Biochemist: The target is a UPF0261 domain-containing protein from Pseudomonadota: MLAGALDLTTTEVCDLLFDGVLACGPERFDAIAHSQIPYVGSCGALDMVNFGSPATIPVKYADRLFYEHNAQVTLMRTTEQENIEMARWIGEKLNRCEGEVRFLIPEGGFSALDAPGQPFWDEKALQAFIHTLQETVIQTDKRRLVHYPFNINDPQFAQAAVENFKEIAKSPSH

The starting nanobody, numbered sequentially along its chain, is: DVQLQESGGGLVQAGGSLRLSCAASGSILGLNVIGWWRQAPGKEREFVARILFDGTPQLADSVKGRFTISIDSAENTLALQMNRLKPEDTAVYYCFAVLKDKYWGQGTQVTVSS

This is the structural model for those sequences.
């Protein structure tokens, strides 16, 4: 039996919803809900959809903001409305989890590109995700949203993630 | 801010050609995306063609093989070469750009008579 899961980068949800190349199946999180193992998650890289080379980008994204990671990987900034959709999708999945769940919210941004002064920083999109997630998730003694003022890549956020995991992995389930 | 100014629109007979141009206030090569959209009377604005940050062109299916999009870096202009024009190509054509925000020109009318 797994002691728990530490799942900080959930970009596969973004790619599932918006046709990125790293799309997960729609059953993402269902194993956590079913097994009830301790789970610590976060919003790492939800500011971006992953595509291959520029020629492979769907035409429907004709007016979007892109960032060239390298010749084979192009990133697209998610919009305010897409962040609402992601937050609702994730929140509804988290609501099916009845084990110990902590979803950690890095208010300083979801990637290195999603920080003040960086190419994908979009405070409206960030706040739309956070607000929608708070409205969607039914918090309980076992299911909690935990906010931090850090960026997902800050050492302080990584430390917080480990401490949260240690706390819930040691607690007996009822 | 990016300011965009279209030119080259006009009246042309079906089967003819037009070349649209778009001048930008800042360097076109610094833009994330630059391209063309069009709006026919009574219809929604639709994508025509764009050039991405790496120079990759993409065109809408309805204009592939007939339209060519290019940047003249020396003149700092975006061009749309439109060949074998059809009455269905009649629209106001807008230059658009993305730096971080989206920017639009005022549009230029293209009318294709049968």
């Amino acid at each position: 039996m797994l002691a728990g899961a530490l799942d900080l980068t959930t970009t596969e949800v973004c790619d599932l919803l918006f046709d990125g190349v790293l799309a997960c199946g729609p059953e993402r999180f269902d194993a956590i809900a079913h097994s009830q193992i301790p789970y610590v998650g976060s919003c790492g890289a939800l500011d971006m959809v992953n595509f291959g080379s520029p020629a492979t980008i769907p035409v429907k994204y004709a007016d979007r903001l892109f960032y060239e990671h390298n010749a084979q990987v192009t990133l697209m900034r998610t919009t305010e409305q897409e962040n609402i959709e992601m937050a609702r999708w994730i929140g509804e999945k988290l609501n099916r989890c009845e084990g110990e769940v902590r979803f950690l919210i890095p208010e300083g941004g979801f990637s290195a590109l999603d920080a003040p002064g960086q190419p994908f920083w979009d405070e409206k999109a960030l706040q739309a995700f956070i607000h929608t997630l708070q409205e969607t998730v039914i918090q309980t003694d076992k299911r909690r949203l935990v906010h931090y003022p850090f960026n997902i890549n800050d050492p302080q956020f990584a430390q917080a993630a480990v401490e949260n995991f240690k706390e819930i992995a040691k607690s007996p389930s009822h | 801010d990016v300011q965009l100014q279209e030119s080259g629109g006009g009246l042309v007979q079906a089967g003819g050609s037009l070349r649209l141009s778009c001048a930008a206030s800042g360097s076109i090569l610094g833009l994330n995306v630059i391209g063309w959209w069009r709006q026919a009377p009574g219809k929604e604005r639709e994508f025509v063609a764009r050039i991405l940050f790496d120079g990759t062109p993409q065109l809408a299916d309805s204009v592939k093989g007939r339209f060519t999009i290019s940047i003249d870096s020396a003149e700092n202009t975006l061009a749309l070469q439109m060949n074998r024009l059809k009455p269905e190509d009649t629209a106001v054509y807008y230059c658009f750009a993305v730096l971080k925000d989206k920017y639009w020109g005022q549009g230029t009318q293209v009318t294709v008579s049968s």

Structural biologist: All structures and outcomes here are computed, and none has been checked by experiment.

Biochemist: The first step changes V to Q at position 33 and F to L at position 96. What happens?

Structural biologist: The predicted effect is positive, and both mutations are kept. In CDR1, V33 rests against the target's F66, whereas Q33 hydrogen-bonds to the target backbone at A62 and R64, plausibly using its longer, polar side chain. In CDR3, L96 lies against the target's D63 just as F96 does. The binder's R50 and F53 give up some contact, and neither mutation can take the credit alone.

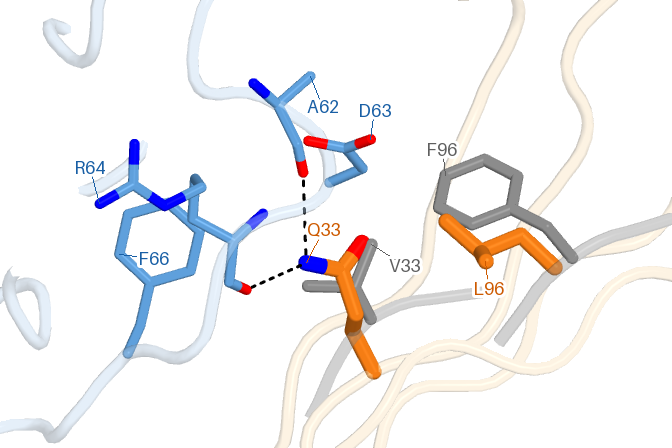
Binder V to Q at position 33 and F to L at position 96, with old side chains gray, new ones orange, and target A62, D63, R64 and F66 blue. The close-ups each come from a single predicted structure, whose polar contacts are dashed; the text goes by what most predictions agree on, which may be fewer bonds.

Biochemist: With those in place, what about T to W at position 56?

Structural biologist: This also has a positive predicted effect, so it stays. By now T56, in CDR2, has no stable contact, but tryptophan reaches the target's P54, and the binder's F53 gains contact with target T74. A broad aromatic face against a proline ring probably explains the benefit.

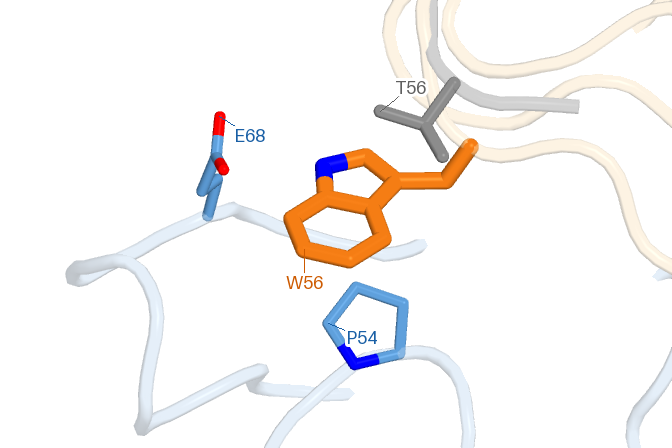
T to W at binder position 56, with target P54 and E68.

Biochemist: Next come L to S at position 29, D to G at position 54 and P to K at position 57.

Structural biologist: Together their predicted effect is positive, making this the best design so far. None of these CDR1 and CDR2 positions touches the target consistently, before or after, so their own contacts don't explain it. The loops may settle differently, since the binder's R50 now leans on target A62 and its W56 extends to target A55.

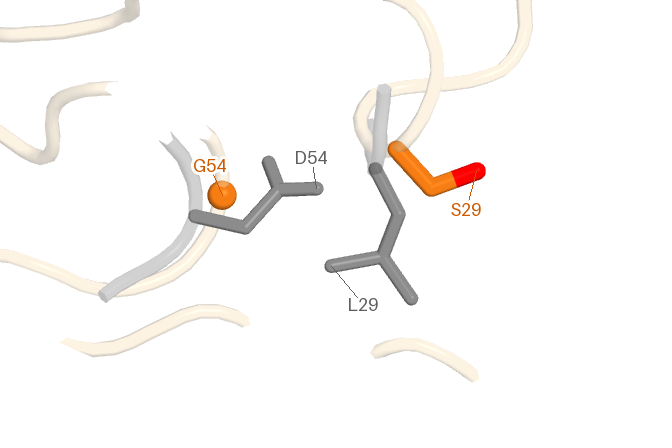
Binder L to S at position 29 and D to G at position 54, with no target residue near enough to draw.

Biochemist: How about R to W at position 50, F to V at position 53 and L back to F at position 96?

Structural biologist: The predicted effect is strongly negative, so we keep the previous design. In CDR2, W50 touches the target's A62 and F66 but lacks arginine's hydrogen bond to the A62 backbone. F53 spreads across the target's F66, Y67, E68 and T74, while the smaller valine only grazes E68. F96 still meets target D63, so I suspect the CDR2 losses.

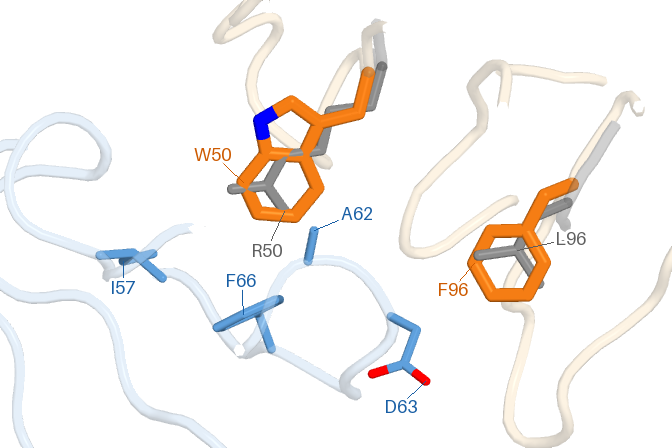
Binder R to W at position 50 and L to F at position 96, with target I57, A62, D63 and F66.

Biochemist: And reverting W to T at position 56?

Structural biologist: That has a large negative predicted effect, and tryptophan stays. Threonine touches the target's P54 and hydrogen-bonds to its E68, but loses A55. Other contacts shift, with the binder's F53 leaving target F66 and E68. The new polar contact apparently cannot replace the large ring.

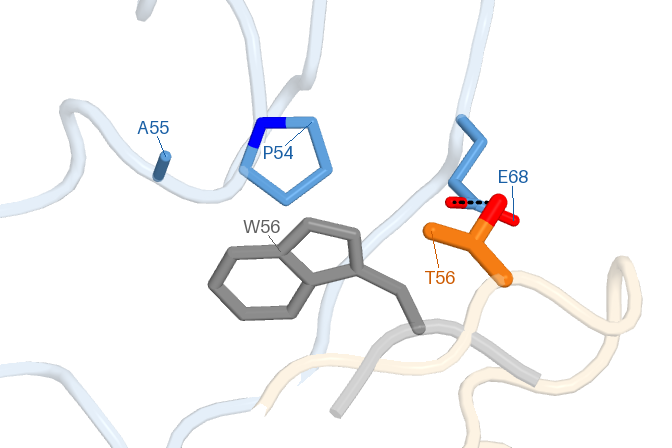
W to T at binder position 56, with target P54, A55 and E68.

Biochemist: What do F to Y at position 53 and L to F at position 99 do?

Structural biologist: Their predicted effect is sharply negative. Y53 keeps the target's F66, Y67 and E68 but loses T74, perhaps because the hydroxyl fits poorly. Either residue at CDR3 position 99 just brushes target L65. These small contact changes don't fully account for such a drop.

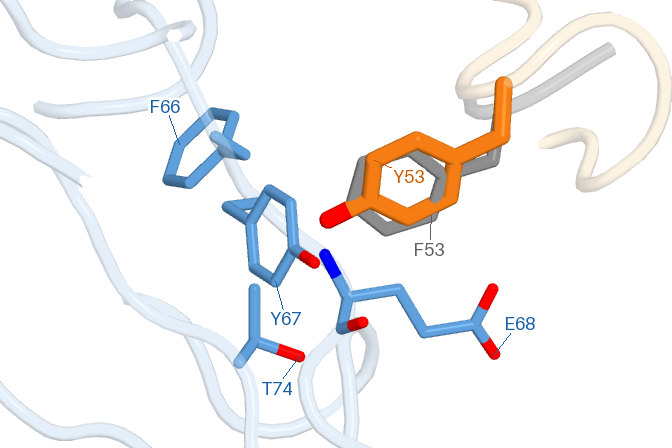
F to Y at binder position 53, with target F66, Y67, E68 and T74.

Biochemist: Back on the best design so far, take R to P at position 50 and K to L at position 100.

Structural biologist: The predicted effect is heavily negative, with no reliable placement of the binder. R50 hydrogen-bonds to the target backbone at A62, and K100 in CDR3 does so at Q118 and W121. Neither replacement side chain can donate a hydrogen bond, and proline may also distort the binder's backbone.

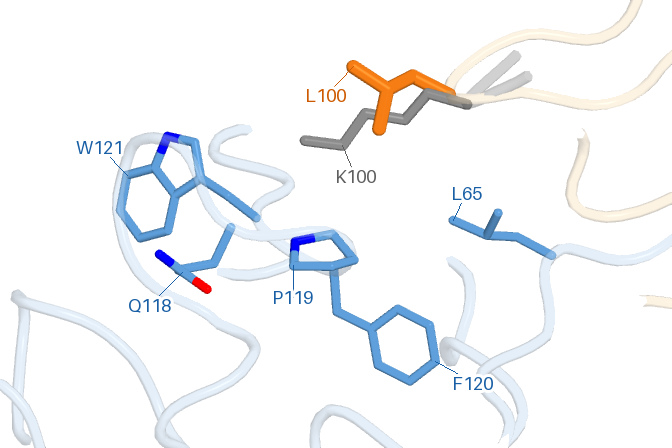
K to L at binder position 100, with the variant overlaid on the earlier pose beside target L65 and Q118 to W121.

Biochemist: Suppose we change N to L at position 32, R to L at position 50 and F to L at position 53.

Structural biologist: Again the predicted effect is very negative, and the binding mode becomes uncertain. N32 in CDR1 sits against the target's L65 and F66 and hydrogen-bonds to the F66 backbone. The leucines remove its amide, R50's charged group and F53's ring at once, so the blame can't be divided.

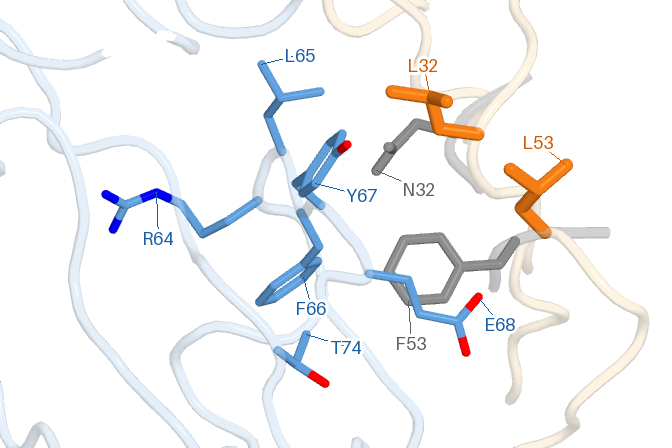
Binder F to L at position 53 and N to L at position 32, overlaid on the earlier pose beside target R64 to E68 and T74.

Biochemist: What about R to I at position 50, F to S at position 53 and V to A at position 98?

Structural biologist: The predicted effect is negative by a wide margin. The binder docks differently: I50 meets the target's Q139, S53 hydrogen-bonds to its D141, and A98 skims its I138. Shrinking all three side chains probably weakens their hold around target A62, F66 and L65, and the new contacts don't compensate.

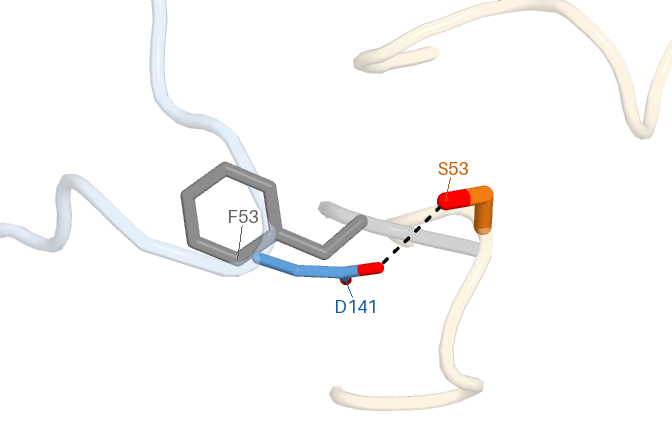
F to S at binder position 53, with the old binder overlaid on the new pose beside target D141.

Biochemist: And R to S at position 50 with F to V at position 53?

Structural biologist: A large negative effect is predicted. Serine has no lasting contact, presumably being too short to reach the target's A62, and valine again hardly meets its E68. The binder's K100 also loses its bond to target Q118.

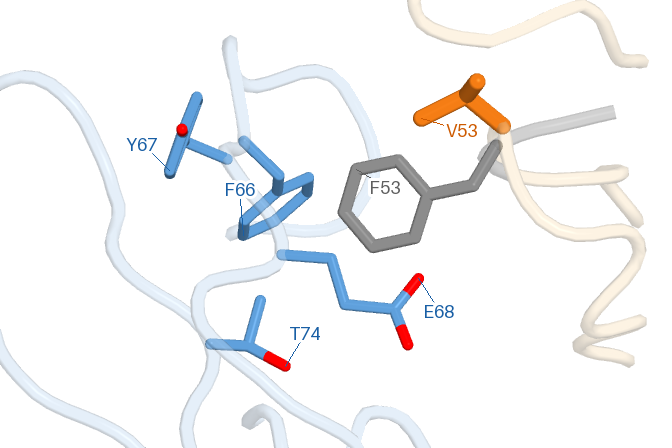
F to V at binder position 53, with target F66, Y67, E68 and T74.

Biochemist: How does N to G at position 32 fare with F to L at position 53?

Structural biologist: The predicted effect is deeply negative, and no convincing pose emerges. Both original residues touch the target's F66. Glycine has no side chain and leucine lacks a flat ring, so the pair probably loosens the grip on that strand even with the binder's R50 intact.

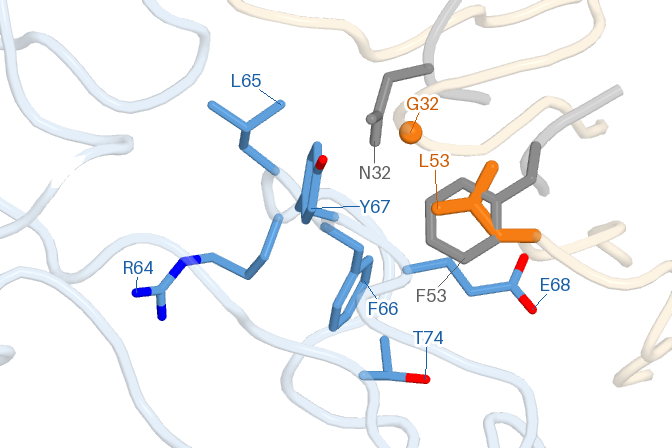
Binder F to L at position 53 and N to G at position 32, with target R64 to E68 and T74.

Biochemist: Consider N to W at position 32, L to W at position 52 and F to R at position 53.

Structural biologist: This too has a strongly negative predicted effect, leaving the complex ill-defined. L52 in CDR2 nestles against the target's P54 and F66. Two tryptophans might crowd F66, while arginine puts a flexible, charged chain where the binder's F53 offers a ring.

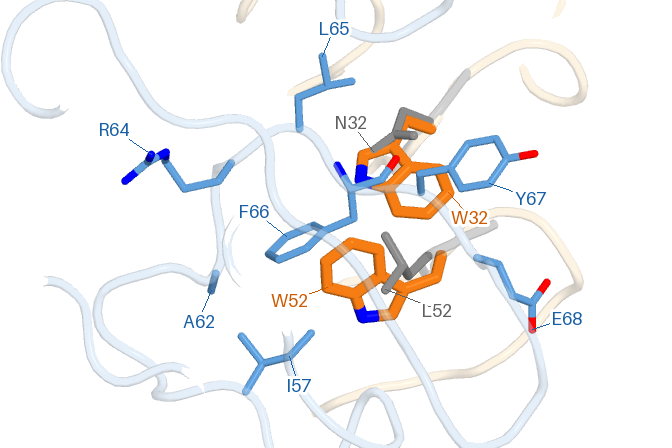
Binder N to W at position 32 and L to W at position 52, overlaid on the earlier pose beside target I57, A62 and R64 to E68.

Biochemist: What does V to A at position 98 do alone?

Structural biologist: Even alone, its predicted effect is severely negative, with no dependable pose. V98 in CDR3 presses against the target's L65. Trimming its branches likely removes an important hydrophobic contact, though it could also unsettle the loop.

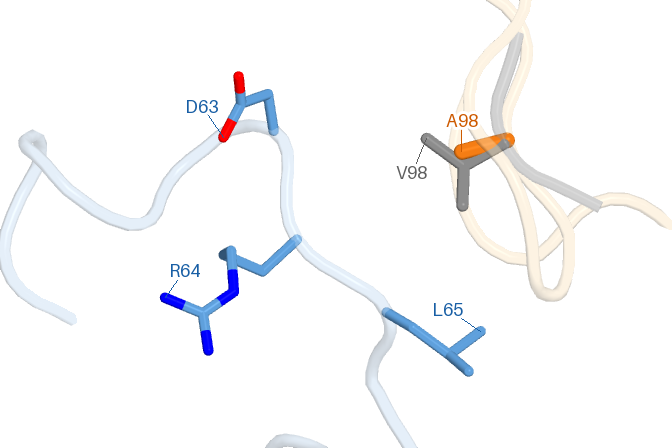
V to A at binder position 98, overlaid on the earlier pose beside target D63, R64 and L65.

Biochemist: And K to L at position 100 by itself?

Structural biologist: The predicted effect is large and negative. Leucine only brushes the target's P119, and the bonds to the backbone of its Q118 and W121 disappear. This suggests the loop needs lysine's reach and its amine, which suits backbone carbonyls.

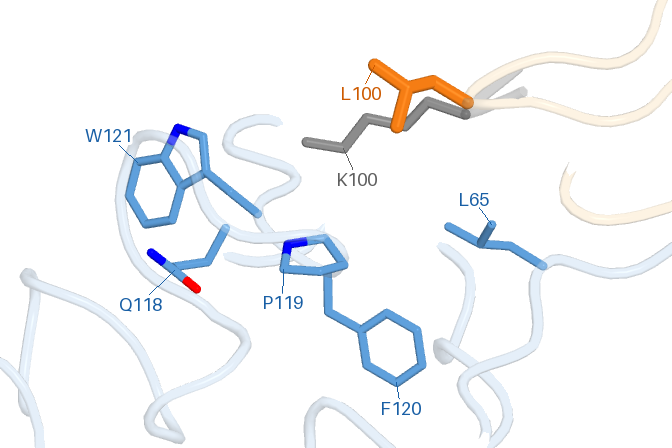
K to L at binder position 100, with target L65 and Q118 to W121.

Biochemist: What about W to V at position 56?

Structural biologist: Here the predicted effect is steeply negative. Valine keeps the target's P54 but misses A55. The binder's Q58 gains a bond to the P54 backbone, while its K100 loses the one to target Q118. Since threonine also falls short, size seems to matter beyond hydrophobicity.

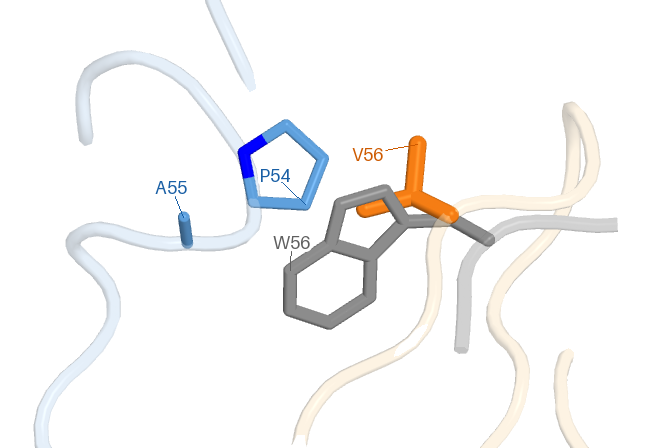
W to V at binder position 56, with target P54 and A55.

Biochemist: Now take Q to S at position 33, F to V at position 53 and L to I at position 99.

Structural biologist: The combined predicted effect is strongly negative, and the binder's position is uncertain. Serine is probably too short to bridge the target's A62 and R64 as Q33 does, and valine gives up F53's broad surface. L99 has little contact to lose, merely skimming target L65.

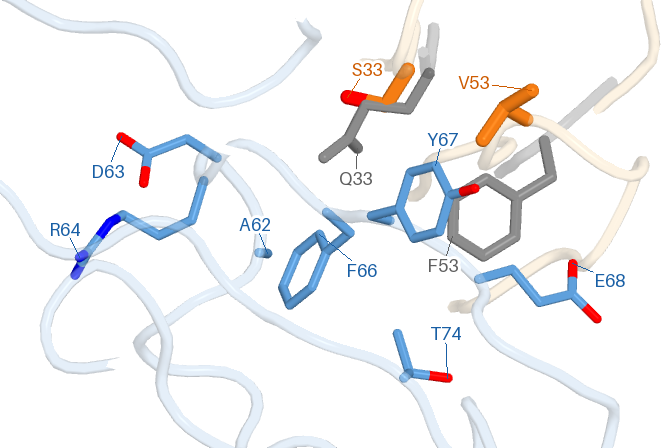
Binder F to V at position 53 and Q to S at position 33, with target A62 to R64, F66 to E68 and T74.

Biochemist: Which design is best overall?

Structural biologist: The one from the third step, carrying S29, Q33, G54, W56, K57 and L96. Its interface is confidently modelled, and it is predicted to be far better than the start: DVQLQESGGGLVQAGGSLRLSCAASGSISGLNQIGWWRQAPGKEREFVARILFGGWKQLADSVKGRFTISIDSAENTLALQMNRLKPEDTAVYYCLAVLKDKYWGQGTQVTVSS

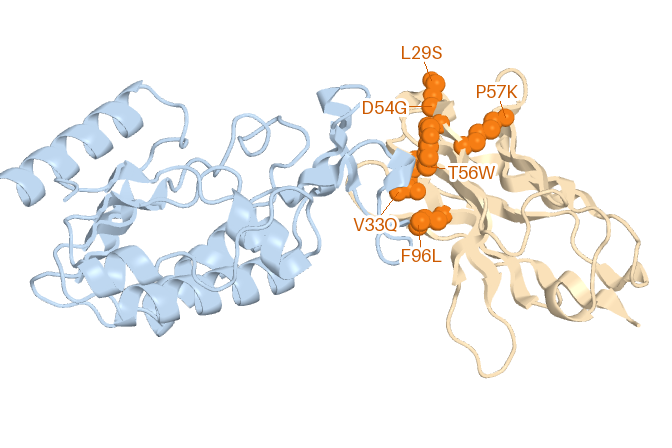
The final complex, with the target pale blue, the binder pale orange and side chains that differ from the start as orange spheres.

Biochemist: So what does this target want from a binder?

Structural biologist: The predictions favor hydrogen bonds to its backbone, from binder N32 to F66, Q33 to A62 and R64, R50 to A62, and K100 to Q118 and W121. They also favor fitted hydrophobic side chains: binder W56 over P54 and A55, L52 against P54 and F66, F53 across the F66 to T74 patch, and V98 on L65. The binder's framework W37 and F47 lie against target A62, while its L96 and a salt bridge from its K102 engage target D63.

Avoid shrinking binder positions 56 or 98, or making 100 hydrophobic, since each is costly in the predictions on its own. Replacing the binder's N32, R50 or F53 also looks risky, although those only change alongside other mutations.